Antibody Fv design against a bacterial carboxymuconolactone decarboxylase-like protein

The starting design is an antibody Fv that sits on a mostly helical face of a bacterial carboxymuconolactone decarboxylase-like domain-containing protein. All structures and outcomes here are computed predictions, untested by experiment.

Target sequence: MGEQTALNQKRMELLKKFRSAAPDFMAAEFGVLQKVYSEGALAVKVKRLMSLAIALRAGCINCILSQTQYALDAGATREEILETIEVVVAMSGTTGIAESLRVIEYLDEQGKL

Starting design: VH: QVQLQESGPGLVAPSQSLSITCTVSGFSLTDYIINWVRQPPGKGLEWLGMILRNGDTYYNSALKSRLSISKDNSKSQVFLKMNSLHTDDTARYYCARVYGDEKDYWGQGTTVTVSS VL: DIVLTQSPASLSASVGETVTITCRASGNEYIDLAWYQQKQGKSPQLLVYYADDLADGVPSRFSGSGSGTQYSLKINSLQPDDFGSYYCQHRQAPSTFGGGTKLEIK

A model of the two together, with the target as the first chain:
Amino acid sequence: MGEQTALNQKRMELLKKFRSAAPDFMAAEFGVLQKVYSEGALAVKVKRLMSLAIALRAGCINCILSQTQYALDAGATREEILETIEVVVAMSGTTGIAESLRVIEYLDEQGKL
Amino acid sequence: QVQLQESGPGLVAPSQSLSITCTVSGFSLTDYIINWVRQPPGKGLEWLGMILRNGDTYYNSALKSRLSISKDNSKSQVFLKMNSLHTDDTARYYCARVYGDEKDYWGQGTTVTVSS
Amino acid sequence: DIVLTQSPASLSASVGETVTITCRASGNEYIDLAWYQQKQGKSPQLLVYYADDLADGVPSRFSGSGSGTQYSLKINSLQPDDFGSYYCQHRQAPSTFGGGTKLEIK
Repeated sequence: MGEQTALNQKRMELLKKFRSAAPDFMAAEFGVLQKVYSEGALAVKVKRLMSLAIALRAGCINCILSQTQYALDAGATREEILETIEVVVAMSGTTGIAESLRVIEYLDEQGKL
Repeated sequence: QVQLQESGPGLVAPSQSLSITCTVSGFSLTDYIINWVRQPPGKGLEWLGMILRNGDTYYNSALKSRLSISKDNSKSQVFLKMNSLHTDDTARYYCARVYGDEKDYWGQGTTVTVSS
Repeated sequence: DIVLTQSPASLSASVGETVTITCRASGNEYIDLAWYQQKQGKSPQLLVYYADDLADGVPSRFSGSGSGTQYSLKINSLQPDDFGSYYCQHRQAPSTFGGGTKLEIK
């Protein structure tokens, strides 16, 4: 199992534990996410690519992995993910490149690079 | 042992209100979320709403204007109320402890018939 | 709210066959996608939660899979006790159920 894939699986296991520990809080949080990530003026795919860009700018490992997978699930192509990275790099420079290497490795592990 | 039991009116006339009580044992309502689910005869399961540990509620958006869920933690009771009944509200009504847990607990359900 | 579209609505199969039931979600955030079995006149029983976690006491011939908008329940080597109705549910707030699948003996 690839390193990024294993980290994403650990993230999901820990999220289950957090939800069990704080069910009321997590119910409210997931309610917000349900409203955000539905079809509207922007397609869900576009919202997930925006979220990936935000995660890359923040340098959040768990967010980068989750938003990459959510973008793939919403039908984002390899090219669309790479263009999203290009926007991040334009706004963030070398830091954007460095953070985006995690996306490159994750896509490679999934056979989608 | 975790148990949930629904108690309701059986037969109710259209336009009136439904009240069902879920009595729980084996756990505290301050620790767990409770869901309400119904099933019309021969049809599928329909989620009605939930009440959180702190008393906050969420409802099925199609039914929200007619539903109210409340609880009394000290009596181990959760209450479902539905106003302005129609005949298609005829169903088996369940309370359940199913939110986020690896094991679910359902009541036996209580049948409510809405008929003139 | 997320809509869950479950298919097929009904399915006939023989003992020993493998069947797959699908559930499509209208949104794609991570959700606690559960599968339930319901026998005539009984309360639903949990089979799978978080898409692919098997509930306690459920035989390993049941398995869940999927992510994003597409989820499946697979039942290998059907047994006589497996016939009944199956439902998917996302167990987040607010919640919803799929329309159900009736699995009948051929």

HC and LC mark the binder's heavy and light chains, numbered sequentially rather than by an antibody scheme. Residues without a chain label belong to the target.

HC Ile33, Leu52, Arg53 and Asn54 gather around target Pro23, Asp24 and Ala27, while HC Tyr99 lies against Arg19 and Pro23. Arg19 also forms a salt bridge with LC Asp32 and hydrogen bonds with LC Tyr50 and Arg91. LC CDR3 meets Phe30 and Gln34, and LC Asn28 reaches Arg48 and Tyr70. Each round edits the best design so far and is compared with it.

Round 1. LC Y50Q/A93L is predicted to diminish binding sharply. LC Tyr50 rests on target Lys16 and hydrogen-bonds to Arg19, and LC Ala93 sits at the edge of Phe30 and Gln34. The variant has no reliable pose, so losing the aromatic ring and crowding from leucine are both possible causes.

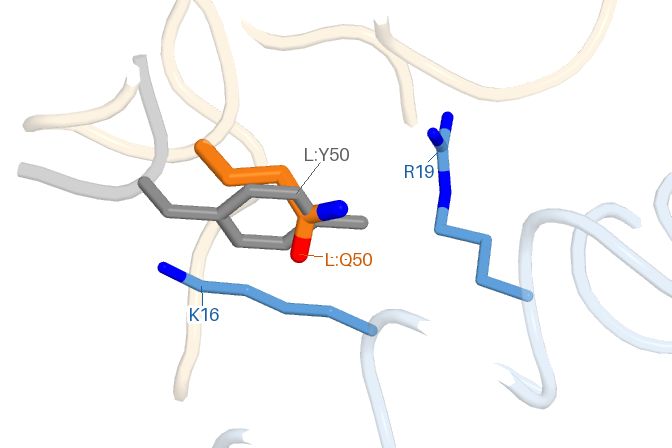
LC Y50Q beside target Lys16 and Arg19, with the old side chain gray, the new one orange and target residues blue. The close-ups each come from a single predicted structure, whose polar contacts are dashed; the description keeps to bonds found in a majority of the models.

Round 2. With HC L52R/R53V/N54H and LC P94N, computed binding goes down steeply. The HC edits replace the CDR2 residues covering target Pro23, Asp24 and Ala27, while LC Pro94 has a backbone hydrogen bond with Gln34. No dependable complex emerges, and the loss cannot be assigned to one edit.

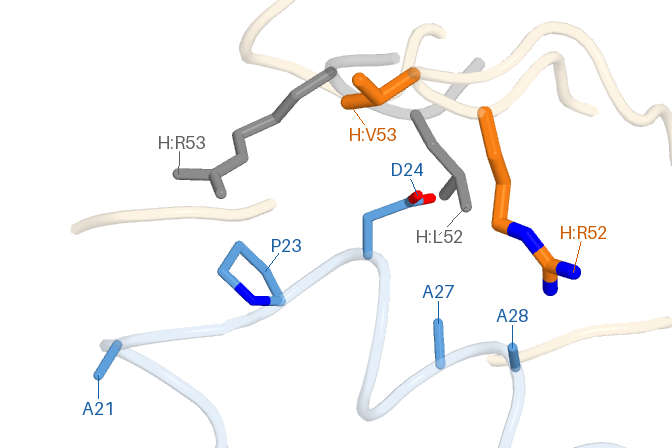
HC L52R/R53V near target Pro23, Asp24 and Ala27.

Round 3. LC Q92G/P94Y comes out ahead in the prediction and is carried forward. LC Tyr94 keeps the backbone hydrogen bond with target Gln34 and adds packing against Gly31, Gln34 and Lys35, and LC Ala93 gains a backbone bond with Gln34. Glycine gives up the contact LC Gln92 made with Phe30, and LC Asn28 lets go of Arg48. A glycine leaves room on a helix surface for a flat ring, so tyrosine covering Gly31 plausibly outweighs these losses, though the edits are not separated.

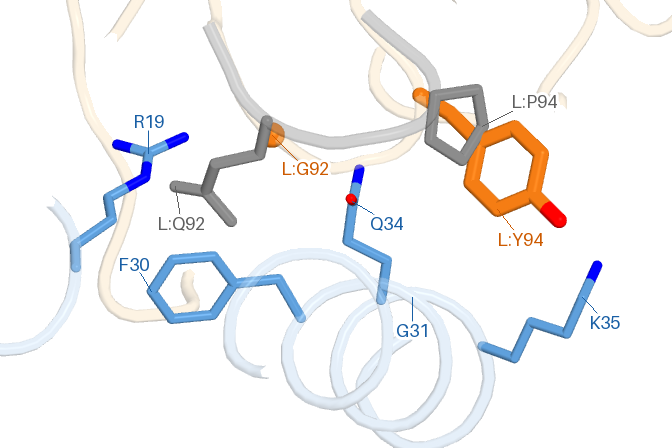
LC Q92G/P94Y with target Phe30, Gly31, Gln34 and Lys35.

Round 4. HC I33Y with LC D32E is expected to reduce affinity greatly. HC Ile33 lies against target Pro23, and LC Asp32 pairs with Arg19. Both replacements are larger, and glutamate keeps the charge, so poor fit is a reasonable guess, but there is no trustworthy pose to check.

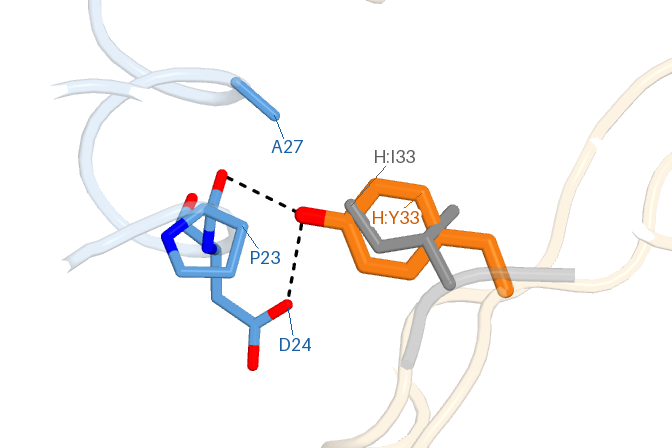
HC I33Y near target Pro23, Asp24 and Ala27.

Round 5. The modelled interface deteriorates badly with HC R53Y and LC Y30F/D32N/A93S. These remove the charges behind the salt bridges from HC Arg53 to target Asp24 and from LC Asp32 to Arg19. They also alter LC Tyr30, against Tyr70, and LC Ala93, beside Gln34. The lost charges may be responsible, although the variant cannot be placed with confidence.

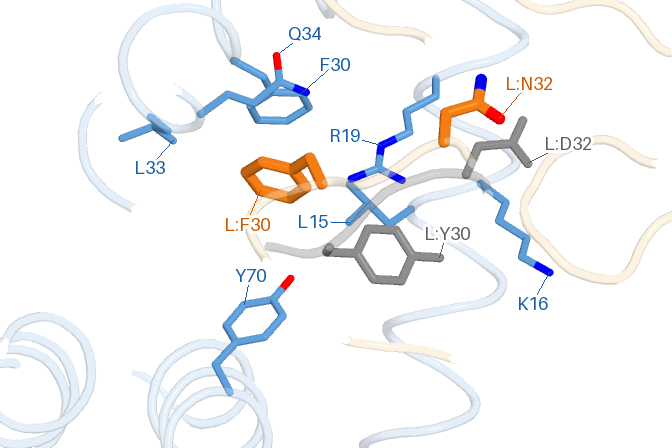
LC Y30F/D32N near target Arg19, Phe30 and Tyr70.

Round 6. HC R53K with LC E29I comes out behind in the prediction. HC Lys53 still touches target Asp24 and keeps the backbone hydrogen bond, but loses arginine's salt bridge and its packing on Pro23. LC Ile29, like the glutamate before it, only grazes the target, and LC Tyr50 and Arg91 lose their bonds with Arg19. Positive charge alone may not substitute for arginine's broad, flat guanidinium group.

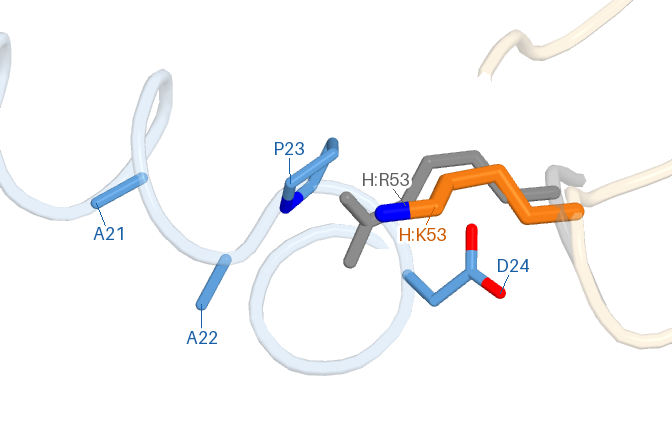
HC R53K beside target Pro23 and Asp24.

Round 7. HC Y58F with LC A55E is predicted to boost binding, and both edits stay. HC Tyr58 only brushes target Ala27 and Ala28, whereas phenylalanine settles against Ala27. Nearby, HC Tyr99 gains a hydrogen bond to the Pro23 backbone and HC Asp101 gains one to Ser20. LC position 55 has no stable contact either way. Dropping a hydroxyl beside a nonpolar patch is the likelier explanation, though it is not tested alone.

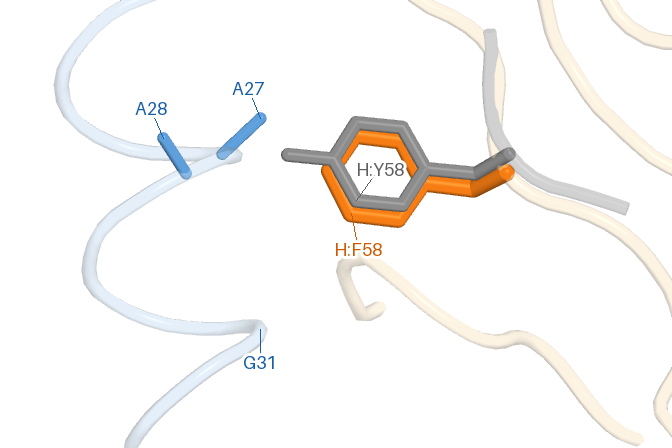
HC Y58F beside target Ala27, Ala28 and Gly31.

Round 8. Computed binding goes down with HC N54Y and LC N28V. HC Tyr54 makes the same contacts with target Asp24 as asparagine does. LC Val28 still rests on Asp73 but cannot make the hydrogen bonds that LC Asn28, in the best design so far, forms with Arg48 and the Tyr70 backbone. This suggests that the charged edge of the site prefers a polar partner.

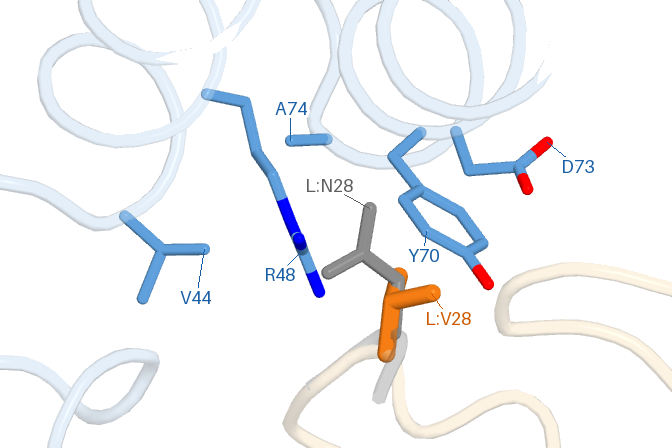
LC N28V among target Arg48, Tyr70 and Asp73.

Round 9. LC D52N/G92N leaves predicted binding essentially unchanged and is not kept. Where glycine scarcely reaches the target, LC Asn92 makes a backbone hydrogen bond with Arg19 and packs against Phe30, which LC Ala93 now contacts too. LC position 52 stays clear of the interface. The contacts do not explain why these additions bring no net gain.

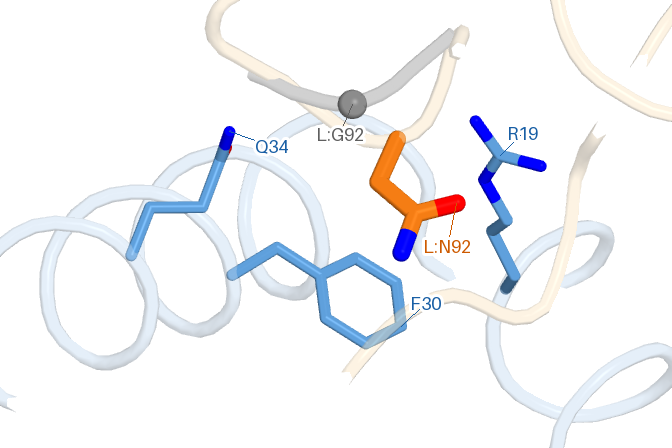
LC G92N with target Arg19, Phe30 and Gln34.

Round 10. HC M50W with LC D32Q falls far behind in the prediction. Tryptophan rests on target Ala27, which methionine hardly reaches, but HC Tyr99 loses its bond to the Pro23 backbone. LC Gln32 still lies against Arg19 without the charge for a salt bridge. Losing that pairing probably costs more than the new packing returns, and the bulky tryptophan may do harm of its own.

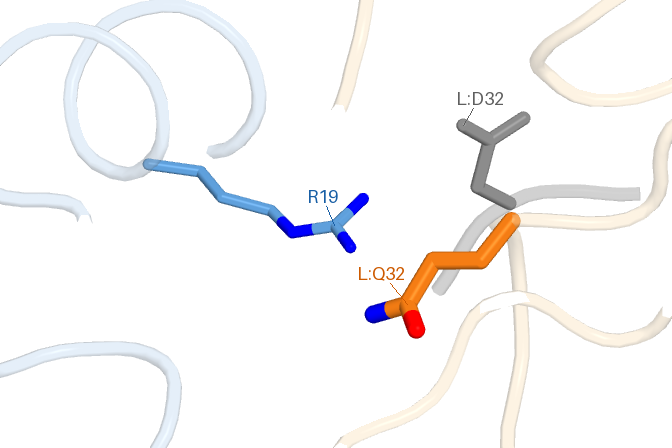
LC D32Q beside target Arg19.

Round 11. HC L52F with LC Y94W is predicted to diminish binding severely. HC Leu52 fits against target Asp24 and Ala27, and LC Tyr94 spans Gly31, Gln34 and Lys35. Both edits enlarge side chains that already make contact, so either site may lack room, but no credible pose is available to show it.

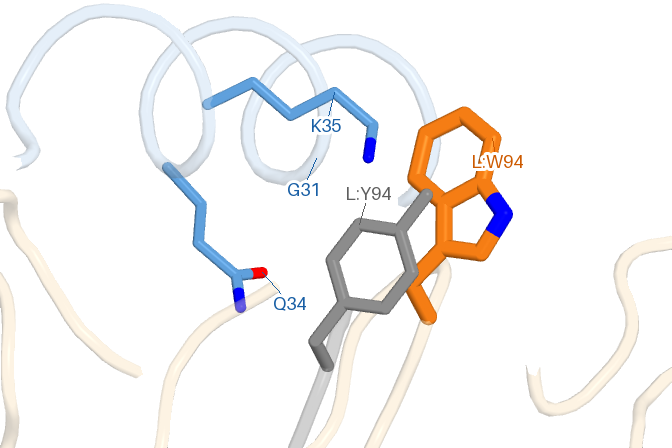
LC Y94W near target Gly31, Gln34 and Lys35.

Round 12. A large drop in affinity is expected from HC I33Y/L52D/R53W with LC D53T. The HC edits bring bulky rings to the positions facing target Pro23 and replace the positive partner of Asp24, while adding a negative charge nearby. LC Thr53 cannot keep aspartate's salt bridge with Lys16. Any of these could matter, and the binder finds no well-defined position.

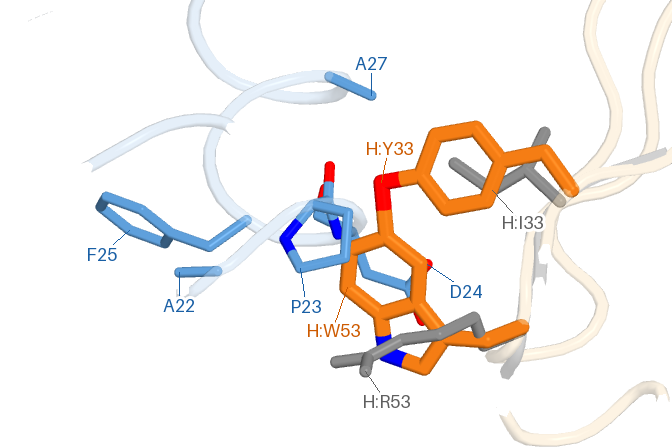
HC I33Y/R53W near target Pro23, Asp24 and Ala27, with the variant laid onto the earlier design's pose.

Round 13. With HC N54D/F58R, the modelled interface deteriorates markedly. HC Asp54 retains the backbone hydrogen bond but places a negative charge next to target Asp24. HC Arg58 only skims the Ala27 patch that phenylalanine covers, and LC Tyr94 loses its packing on Gly31 and Gln34. Repulsion and lost nonpolar contact likely both contribute, despite a few new LC contacts elsewhere.

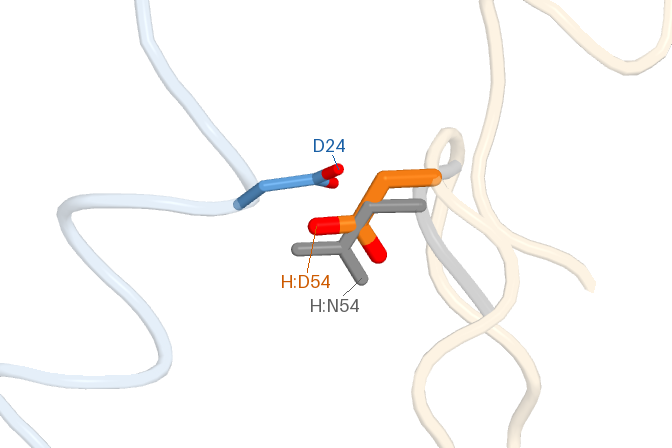
HC N54D beside target Asp24.

Round 14. HC D104E with LC Y94P is expected to reduce affinity. Restoring proline preserves the backbone bond with target Gln34 but removes the packing along Gly31, Gln34 and Lys35. HC position 104 makes no lasting contact with either side chain. Together with round 3, this points to the tyrosine ring as a real contributor to the modelled interface.

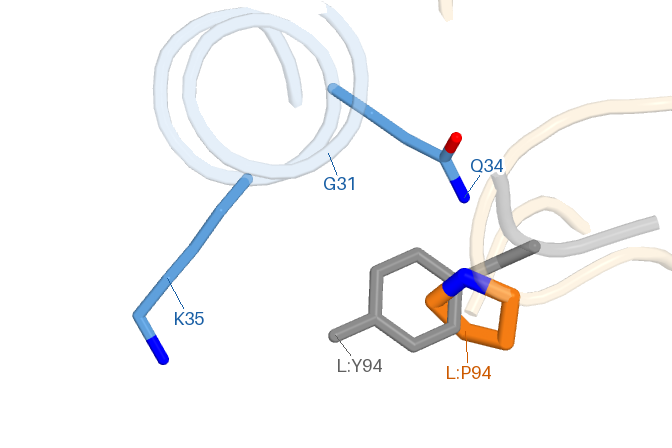
LC Y94P beside target Gly31, Gln34 and Lys35.

Round 15. Computed binding goes down heavily with HC L52P and LC R91S/G92E/Y94R. Proline replaces the leucine covering target Asp24 and Ala27 and may distort its loop. The LC edits change the stretch of CDR3 running from Arg19 to Lys35, trading the tyrosine for a positive charge where Lys35 lies. Without a reliable pose, these remain possible causes only.

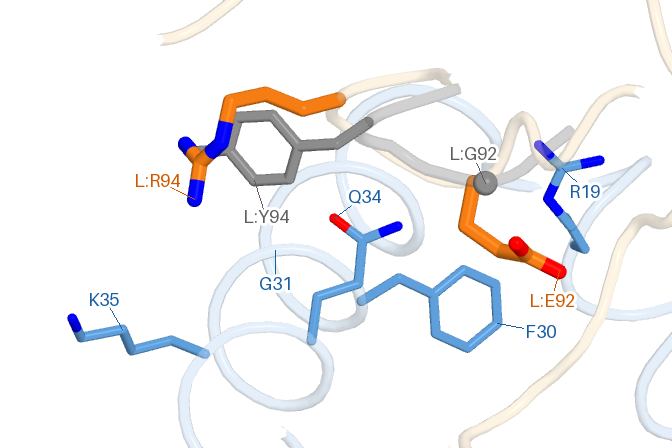
LC G92E/Y94R near target Arg19, Phe30, Gln34 and Lys35.

Round 16. LC I31V/D32S comes out behind in the prediction. Valine loses isoleucine's light contact with target Arg19 and Phe30. Serine gives up the salt bridge and barely reaches Arg19, and LC Tyr50 loses its hydrogen bond there as well. LC Asp32 may therefore help hold the arginine in place for its other partners.

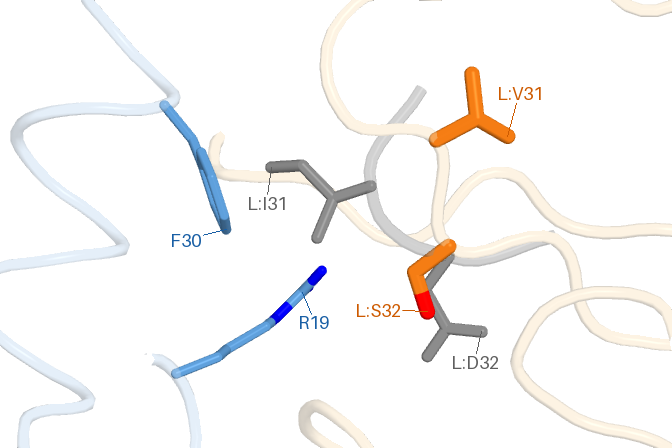
LC I31V/D32S beside target Arg19 and Phe30.

Round 17. HC D104E with LC E29N/D52N/G92N is predicted to boost binding and is kept. As in round 9, LC Asn92 bonds through the backbone with target Arg19, and both it and LC Ala93 pack against Phe30. LC Asn29 gives up the contacts that glutamate makes with Gln34 and Tyr37 in the best design so far, while HC Glu104 and LC Asn52 stay off the target. Since D52N/G92N alone makes no difference, the gain appears to need LC E29N, HC D104E or both, for reasons the contacts do not reveal.

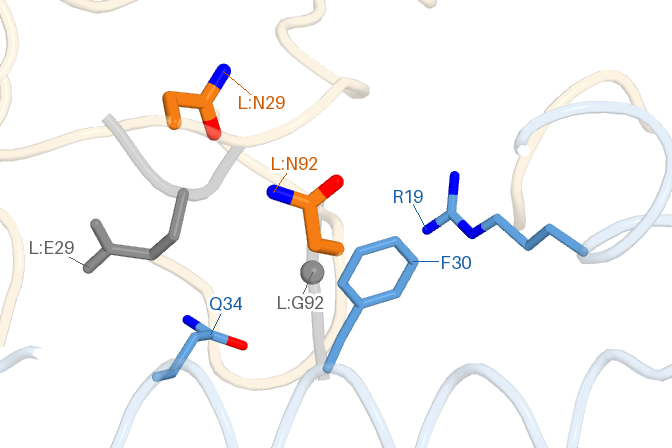
LC E29N/G92N near target Arg19, Phe30 and Gln34, with the old binder laid onto the new pose.

The round 17 design is the best overall. It has a confidently modelled interface and comes out far ahead of the start in the prediction, carrying HC Y58F/D104E and LC E29N/D52N/A55E/Q92N/P94Y.

Final design: VH: QVQLQESGPGLVAPSQSLSITCTVSGFSLTDYIINWVRQPPGKGLEWLGMILRNGDTFYNSALKSRLSISKDNSKSQVFLKMNSLHTDDTARYYCARVYGDEKEYWGQGTTVTVSS VL: DIVLTQSPASLSASVGETVTITCRASGNNYIDLAWYQQKQGKSPQLLVYYANDLEDGVPSRFSGSGSGTQYSLKINSLQPDDFGSYYCQHRNAYSTFGGGTKLEIK

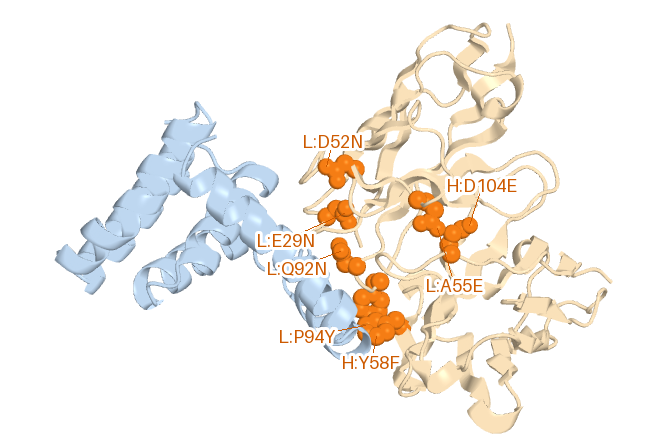
The whole final complex, with the target pale blue, the binder pale orange and side chains that differ from the start as orange spheres.

For this target, the predictions favor a salt bridge to each of Arg19 and Asp24, surrounded by close packing. Arg19 is best served by LC Asp32, supported by LC Tyr50, HC Tyr99 and backbone bonds at LC positions 91 and 92. Every variant replacing LC Asp32 falls behind, even with glutamate, though always alongside other edits. Around Pro23, Asp24 and Ala27, the favored set is HC Arg53, neutral HC Asn54, the aliphatic HC Ile33 and Leu52, and nonpolar HC Phe58.

Further along the target, the predictions favor tyrosine at LC position 94 across Gly31, Gln34 and Lys35. In the final model, LC Tyr30, Ile31, Asn92 and Ala93 surround Phe30, and LC Asn28 offers a polar side chain to the edge formed by Arg48, Tyr70 and Asp73. The changes to avoid, judged from combined edits, are removing either central salt bridge, putting negative charge beside Asp24, enlarging HC positions 33 and 52, and replacing LC Tyr94, even with another aromatic residue.